# Fitting a minibinder to a DUF3168 domain

Let's begin with the surface the binder covers: the exposed face of a helix, its neighbouring loops and the tip of another helix, where charged and nonpolar side chains lie side by side. It belongs to our target, a DUF3168 domain-containing protein from Burkholderiaceae. Plausible as they seem, the structures and binding effects here are all computed, and none is measured.

The target: MTEADLFAILDSAMPGRVFTPIAPKGTVEPYVIYQDVTVLPTNTMCGYAWLDQCHWQIDSYARTKGEARANMELVKQALHAADPQPTVENEQSLYEVETRLCRRMVQVITWDSTGKVTA

The starting binder, 75 residues long: SRLSPRQTFAIVLALIRAAFDDDDDGDQYIDDYMAIITSTVAEAKKNGQTDTDAIIAEGKRRIQEAKDRFAAENN

Each trial makes one or more swaps in the working design, the best binder so far. I always flag target residues as such; all others are the binder's.

## Helix 1, the loop and helix 2

Trial 1 combines F20->V, D27->L and M34->S. F20, on helix 1, covers target G66, E67 and A70, while its backbone hydrogen-bonds to target T64. D27, in the loop, forms salt bridges with target K65 and R69, and M34, on helix 2, rests on target A70. The variant is predicted to bind far more weakly, with no reliable placement. Lost charge pairing and reduced nonpolar contact could both contribute.

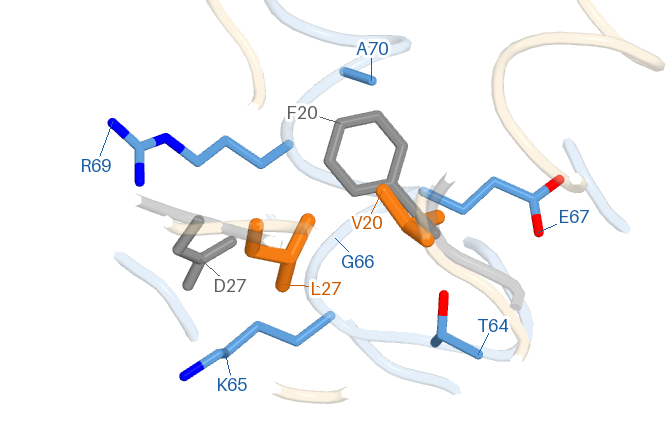
D27->L and F20->V are overlaid on the earlier pose near target K65, G66 and R69, with old side chains gray, new ones orange and target residues blue. In every panel, a dashed line is a polar contact in that particular model; only those that persist from model to model count as bonds in the text.

Trial 2 makes R17->N, D27->W and I30->M. R17, on helix 1, pairs with target E67 and hydrogen-bonds to the backbone of target E29. D27 holds its salt bridges, and I30, on helix 2, lies against target R69 and A70. This comes out far behind in the prediction, and its pose is uncertain. Removing charges that complement the target is a plausible cause.

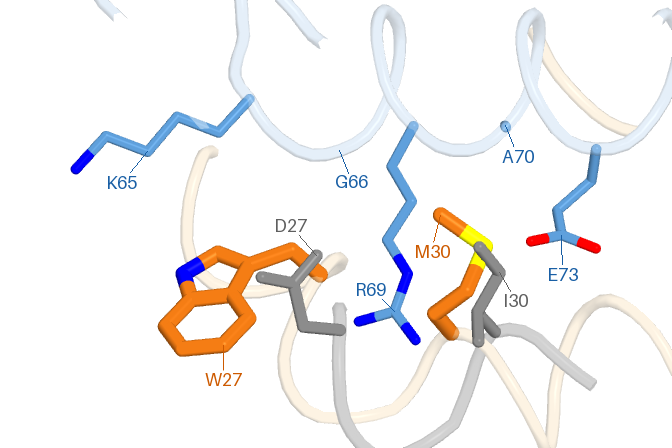
I30->M and D27->W appear beside target K65, R69 and A70.

Trial 3 brings R17->L, F20->W and M34->A, at positions that together reach target E29, G66, E67 and A70. Predicted binding is much weaker. Without a dependable pose, we cannot divide the blame.

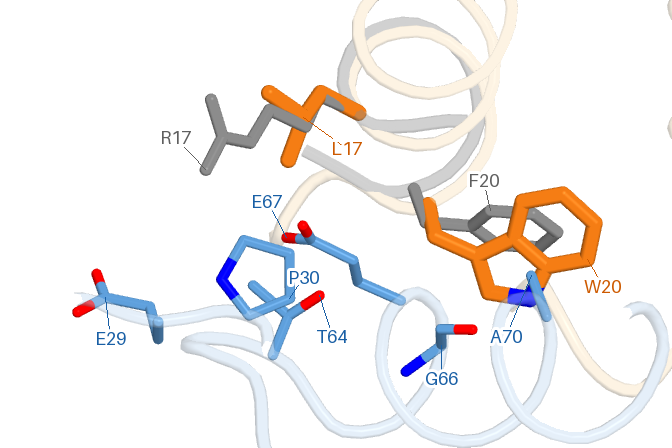
F20->W and R17->L are laid onto the earlier pose by target E29, G66 and E67.

Trial 4 is D27->E alone, opposite target K65 and R69. It is predicted to bind more tightly and becomes the working design. E27 keeps both salt bridges, leans against target R69 and also pairs with target R104. Glutamate's extra methylene probably lets the same charge reach farther into this basic patch.

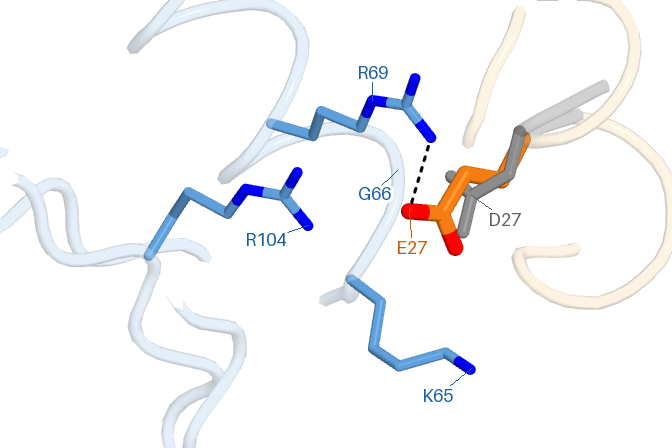
D27->E is shown with target K65, R69 and R104.

## Helices 2 and 3

In trial 5, I30->W replaces the side chain over target R69 and A70. The result falls far behind in the prediction. W30 adds contact with target E73, while E27 loses its packing against target R69 and its bridge to target R104. Perhaps the indole is too bulky to sit comfortably.

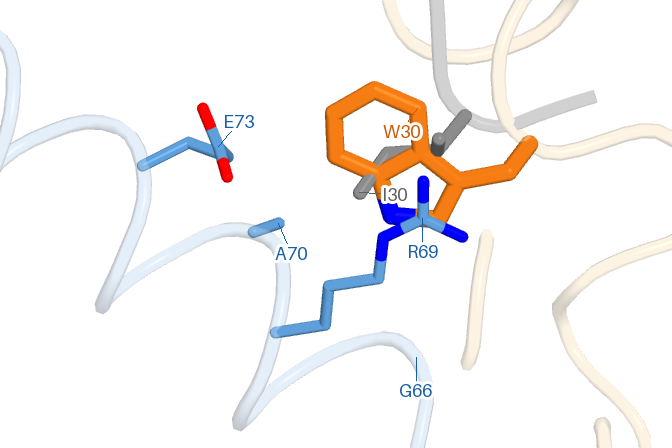
I30->W faces target R69, A70 and E73.

Trial 6, M34->Q, changes the residue resting on target A70. It is predicted to bind much more weakly, and no convincing pose emerges. Glutamine is about as long as methionine, so its polar amide is the likely difficulty beside alanine's methyl group.

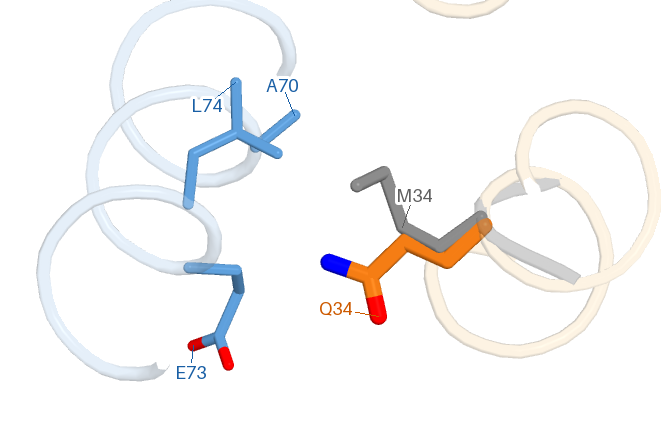
M34->Q is superimposed on the earlier pose near target A70, E73 and L74.

Trial 7 makes M34->S at that same contact. This also comes out far behind in the prediction, without a settled placement. Serine is short as well as polar, and together these swaps suggest that the position needs nonpolar bulk.

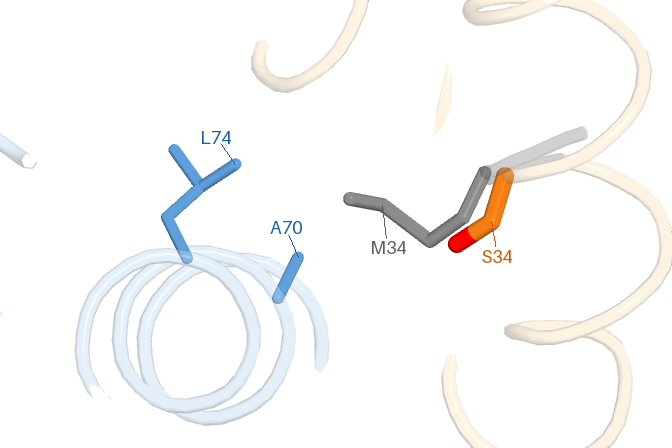
M34->S appears with target A70 and L74.

Trial 8 takes us to helix 3 for E65->A, where the glutamate has no lasting contact with the target. Predicted binding is essentially unchanged, and E65 stays. Alanine makes no steady contact either, which presumably explains the indifference.

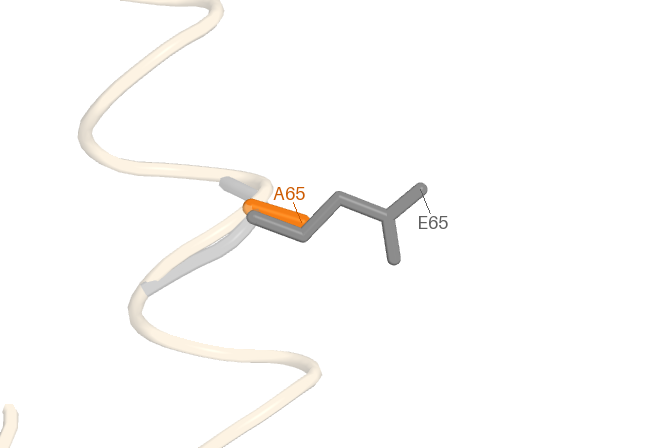
E65->A is shown with no target residue close enough to draw.

## Helix 1 and its neighbours

Trial 9 is F20->L, at the ring covering target G66, E67 and A70. The variant is predicted to bind far more weakly. Leucine only grazes the site and the binder shifts: V12 leaves target L74, and R17 loses its hydrogen bond to target E29, although F9 now reaches target L74 and I30 meets target G66. Glycine leaves the backbone exposed, and a flat ring may cover it better than a branched chain.

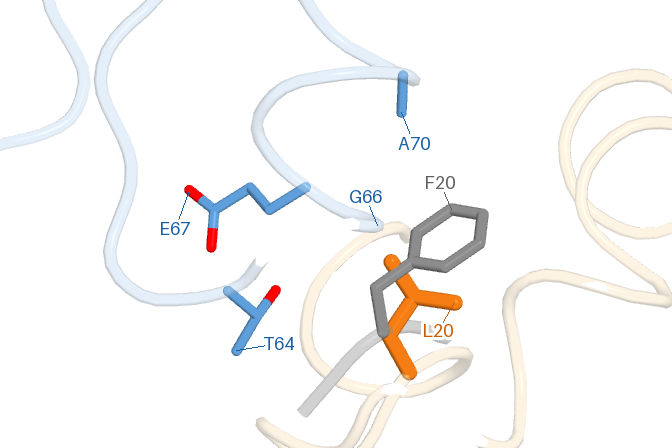
F20->L sits by target T64, G66 and E67.

Trial 10, I16->Y, alters a residue nestled among target E67, A70 and L74. It lands far behind in the prediction. There is no trustworthy pose to inspect, but tyrosine may be too large for the space.

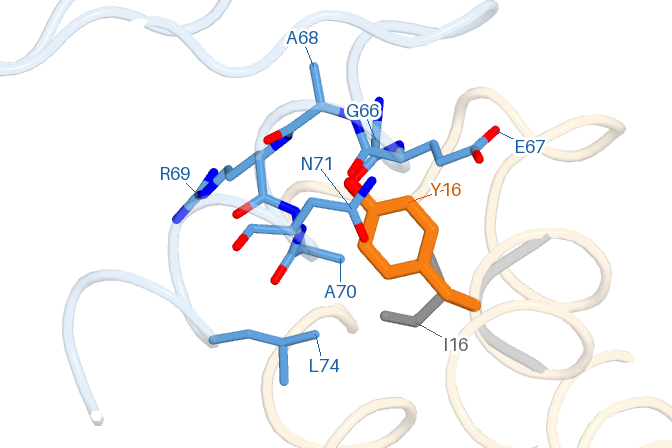
I16->Y is overlaid on the earlier pose among target E67, A70 and L74.

In trial 11, L13->N changes the side chain touching target P30. The prediction is about level, so L13 remains. Asparagine touches the same proline, and binder R17 no longer sits close to the like charge of target R17. The proline contact apparently tolerates some polarity.

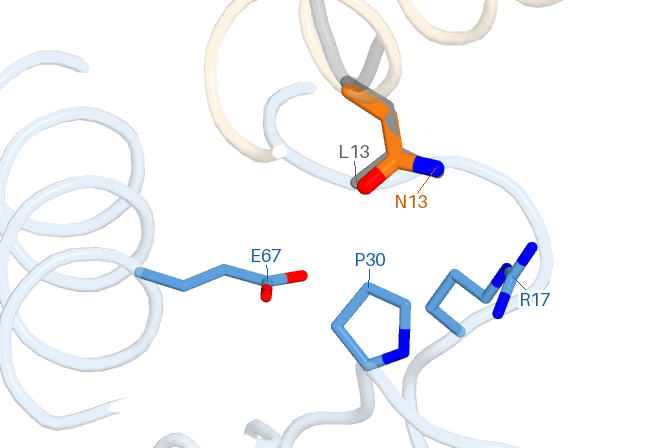
L13->N is drawn with target R17, P30 and E67.

Trial 12 combines F9->Q, E27->Q and I30->Q. F9 lies across target M14, P15 and R17, E27 pairs with the basic patch, and I30 covers target R69 and A70. Much weaker binding is predicted, with no clear pose. A charge and nonpolar packing disappear together, and either loss could matter.

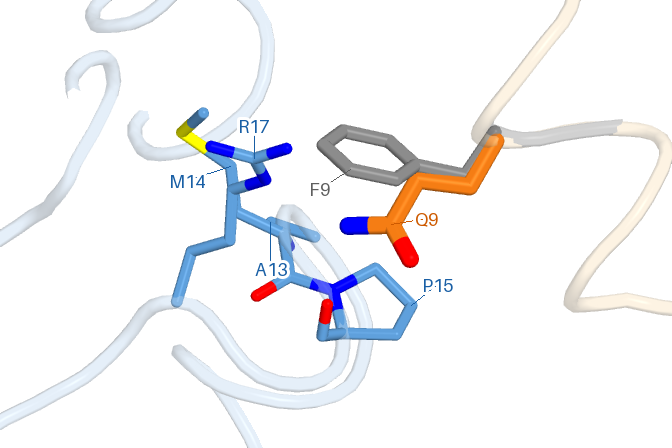
F9->Q is laid onto the earlier pose beside target M14, P15 and R17.

Trial 13 makes L13->I at target P30, R17->A by target R17, E29 and E67, and I30->V over target R69 and A70. It comes out behind in the prediction. I13 and V30 keep their partners, whereas A17 hardly reaches target E67. I suspect the loss of arginine's polar bonds, though that swap is not isolated.

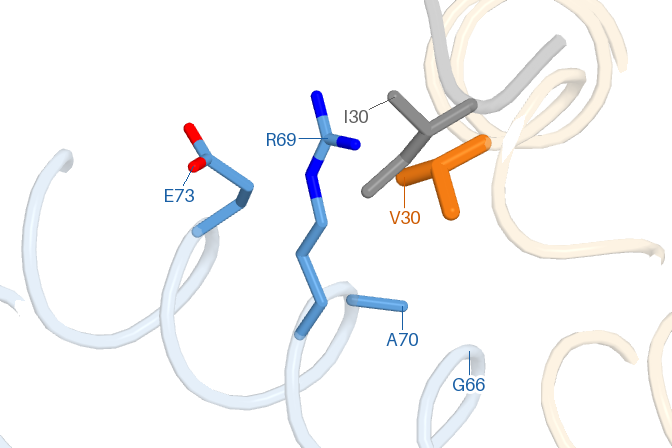
I30->V appears opposite target R69 and A70.

Trial 14, F20->Y, adds a hydroxyl to the ring over target G66, E67 and A70. The design is predicted to bind far more weakly and cannot be placed with confidence. The hydroxyl may lack room or a bonding partner. Taken with leucine, this suggests a site particular about shape.

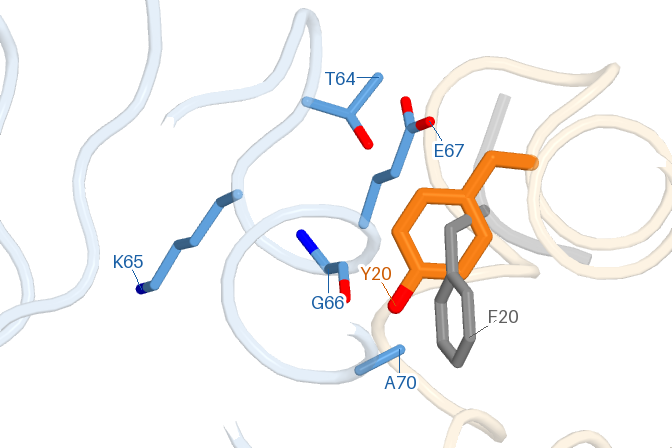
F20->Y is shown near target T64, G66, E67 and A70.

## Along the target helix and its flanks

Trial 15 returns to the contact with target R69 and A70 through I30->F. It comes out ahead in the prediction, and we carry F30 forward with E27. The ring extends to target E73. R17 gains a salt bridge to target E29 and is no longer near target R17, while E27 gives up its packing on target R69 and its bridge to target R104. Tryptophan had the same partners and the same losses at E27, so those contacts cannot explain the opposite outcomes. The smaller ring may simply fit better.

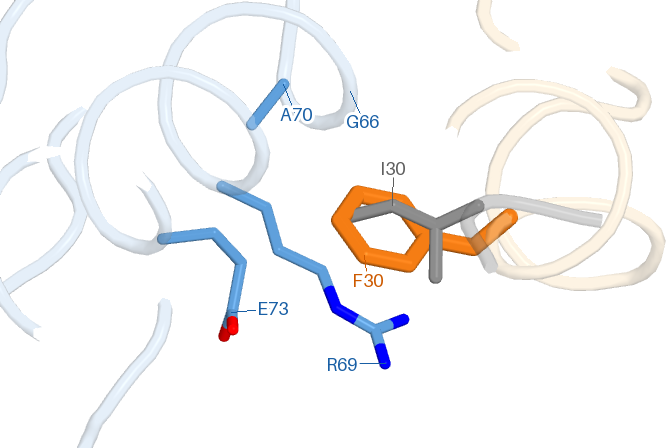
I30->F faces target R69, A70 and E73.

Trial 16 combines V12->N, D21->G and T38->F. V12 touches target L74, D21 in the loop brushes target T64, and T38 on helix 2 has no steady partner. The variant is predicted to bind more tightly, and all three swaps enter the working design.

N12 still meets target L74, G21 skims target R63, T64 and E67, and F38 spreads over target E73, L74 and Q77. Elsewhere R6 reaches target P15, F9 target L74 and M34 target E73, while R17 loses its bridge to target E67. The added surface under F38 is an attractive explanation, but glycine's flexibility could also help, and no swap can take sole credit.

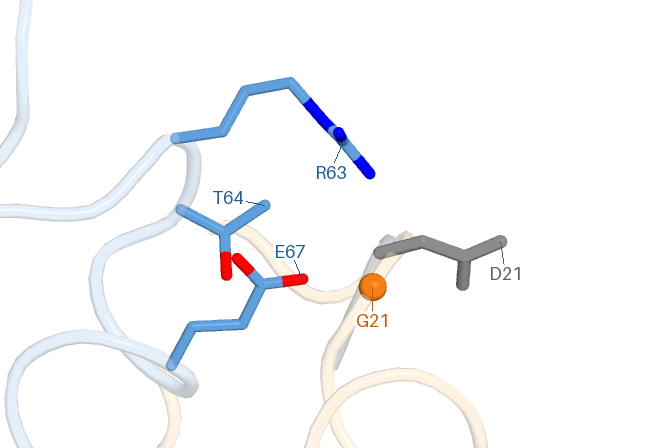
D21->G lies beside target R63, T64 and E67.

Trial 17, I16->V, shortens the residue among target E67, A70 and L74. Predicted binding hardly moves, and we keep I16. Both V16 and F9 lose touch with target L74. Recalling tyrosine, this space seems to accept trimming more readily than enlargement.

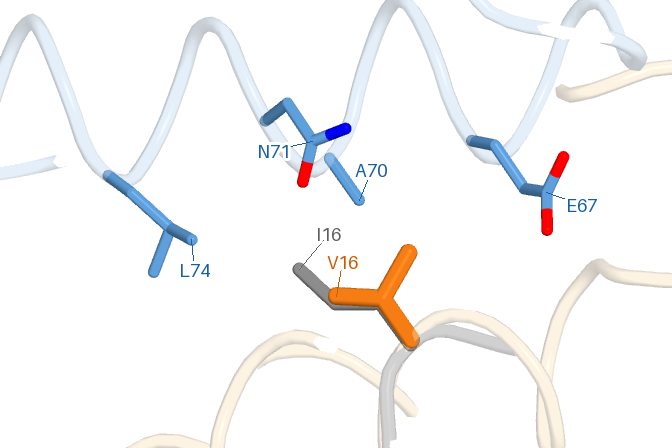
I16->V is drawn among target E67, A70 and L74.

Trial 18 makes P5->K, F30->P and F38->Y. P5, on helix 1, lightly touches target S12 and P15; F30 covers target R69, A70 and E73; and F38 covers target E73, L74 and Q77. The combination falls behind in the prediction. K5 meets target S12, and Y38 and D23 hydrogen-bond to the backbone of target E73 and G66, respectively, but P30 retains only target R69. Proline removes the aromatic surface and tends to disrupt helices, which may outweigh the gains, though the swaps cannot be separated.

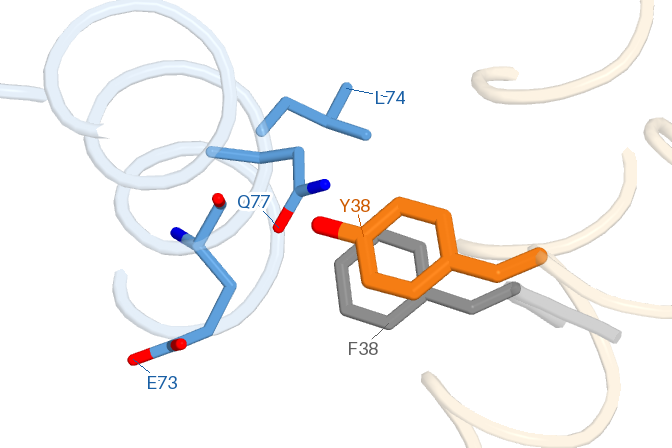
F38->Y appears with target E73, L74 and Q77.

Trial 19 is R6->Y, where helix 1 meets target P15. The prediction is much the same, and R6 stays. Tyrosine rests on that proline too, suggesting that a ring and arginine's long chain serve similarly here.

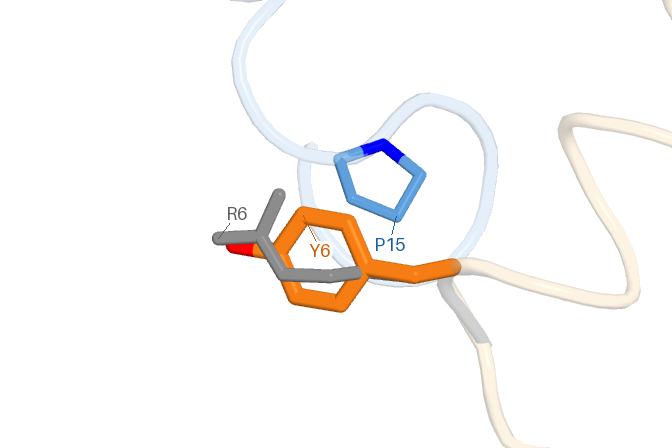
R6->Y is shown next to target P15.

## The interface as a whole

The best design is the one from trial 16, carrying V12->N, D21->G, D27->E, I30->F and T38->F. It is predicted to bind far more tightly than the start, with a confidently modelled interface.

Its sequence: SRLSPRQTFAINLALIRAAFGDDDDGEQYFDDYMAIIFSTVAEAKKNGQTDTDAIIAEGKRRIQEAKDRFAAENN

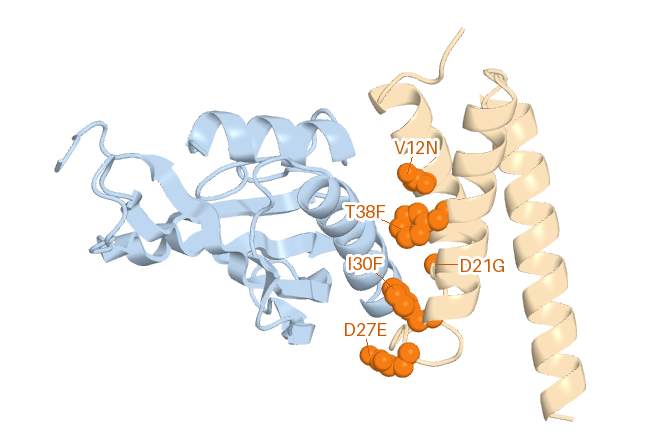
The whole final complex shows the target in pale blue and the binder in pale orange, with side chains that differ from the start as orange spheres.

So what does this target want? The predictions favor a largely nonpolar cover over its helix, centred on target A70: phenylalanine at binder positions 20 and 30, isoleucine or valine at 16, and methionine at 34. F38 extends that cover and F9 reaches the neighbouring loop, though neither is tested alone. Around the edge, they favor glutamate at 27 facing target R69 and, less certainly, arginine at 17 facing target E29. Positions 6, 13 and 65 tolerate the single swaps tried.

The predictions argue against leucine or tyrosine at 20, tyrosine at 16, tryptophan and probably proline at 30, and polar side chains at 34. At the centre of this interface, even a closely related side chain can carry a large predicted cost, so match size and shape as carefully as chemistry.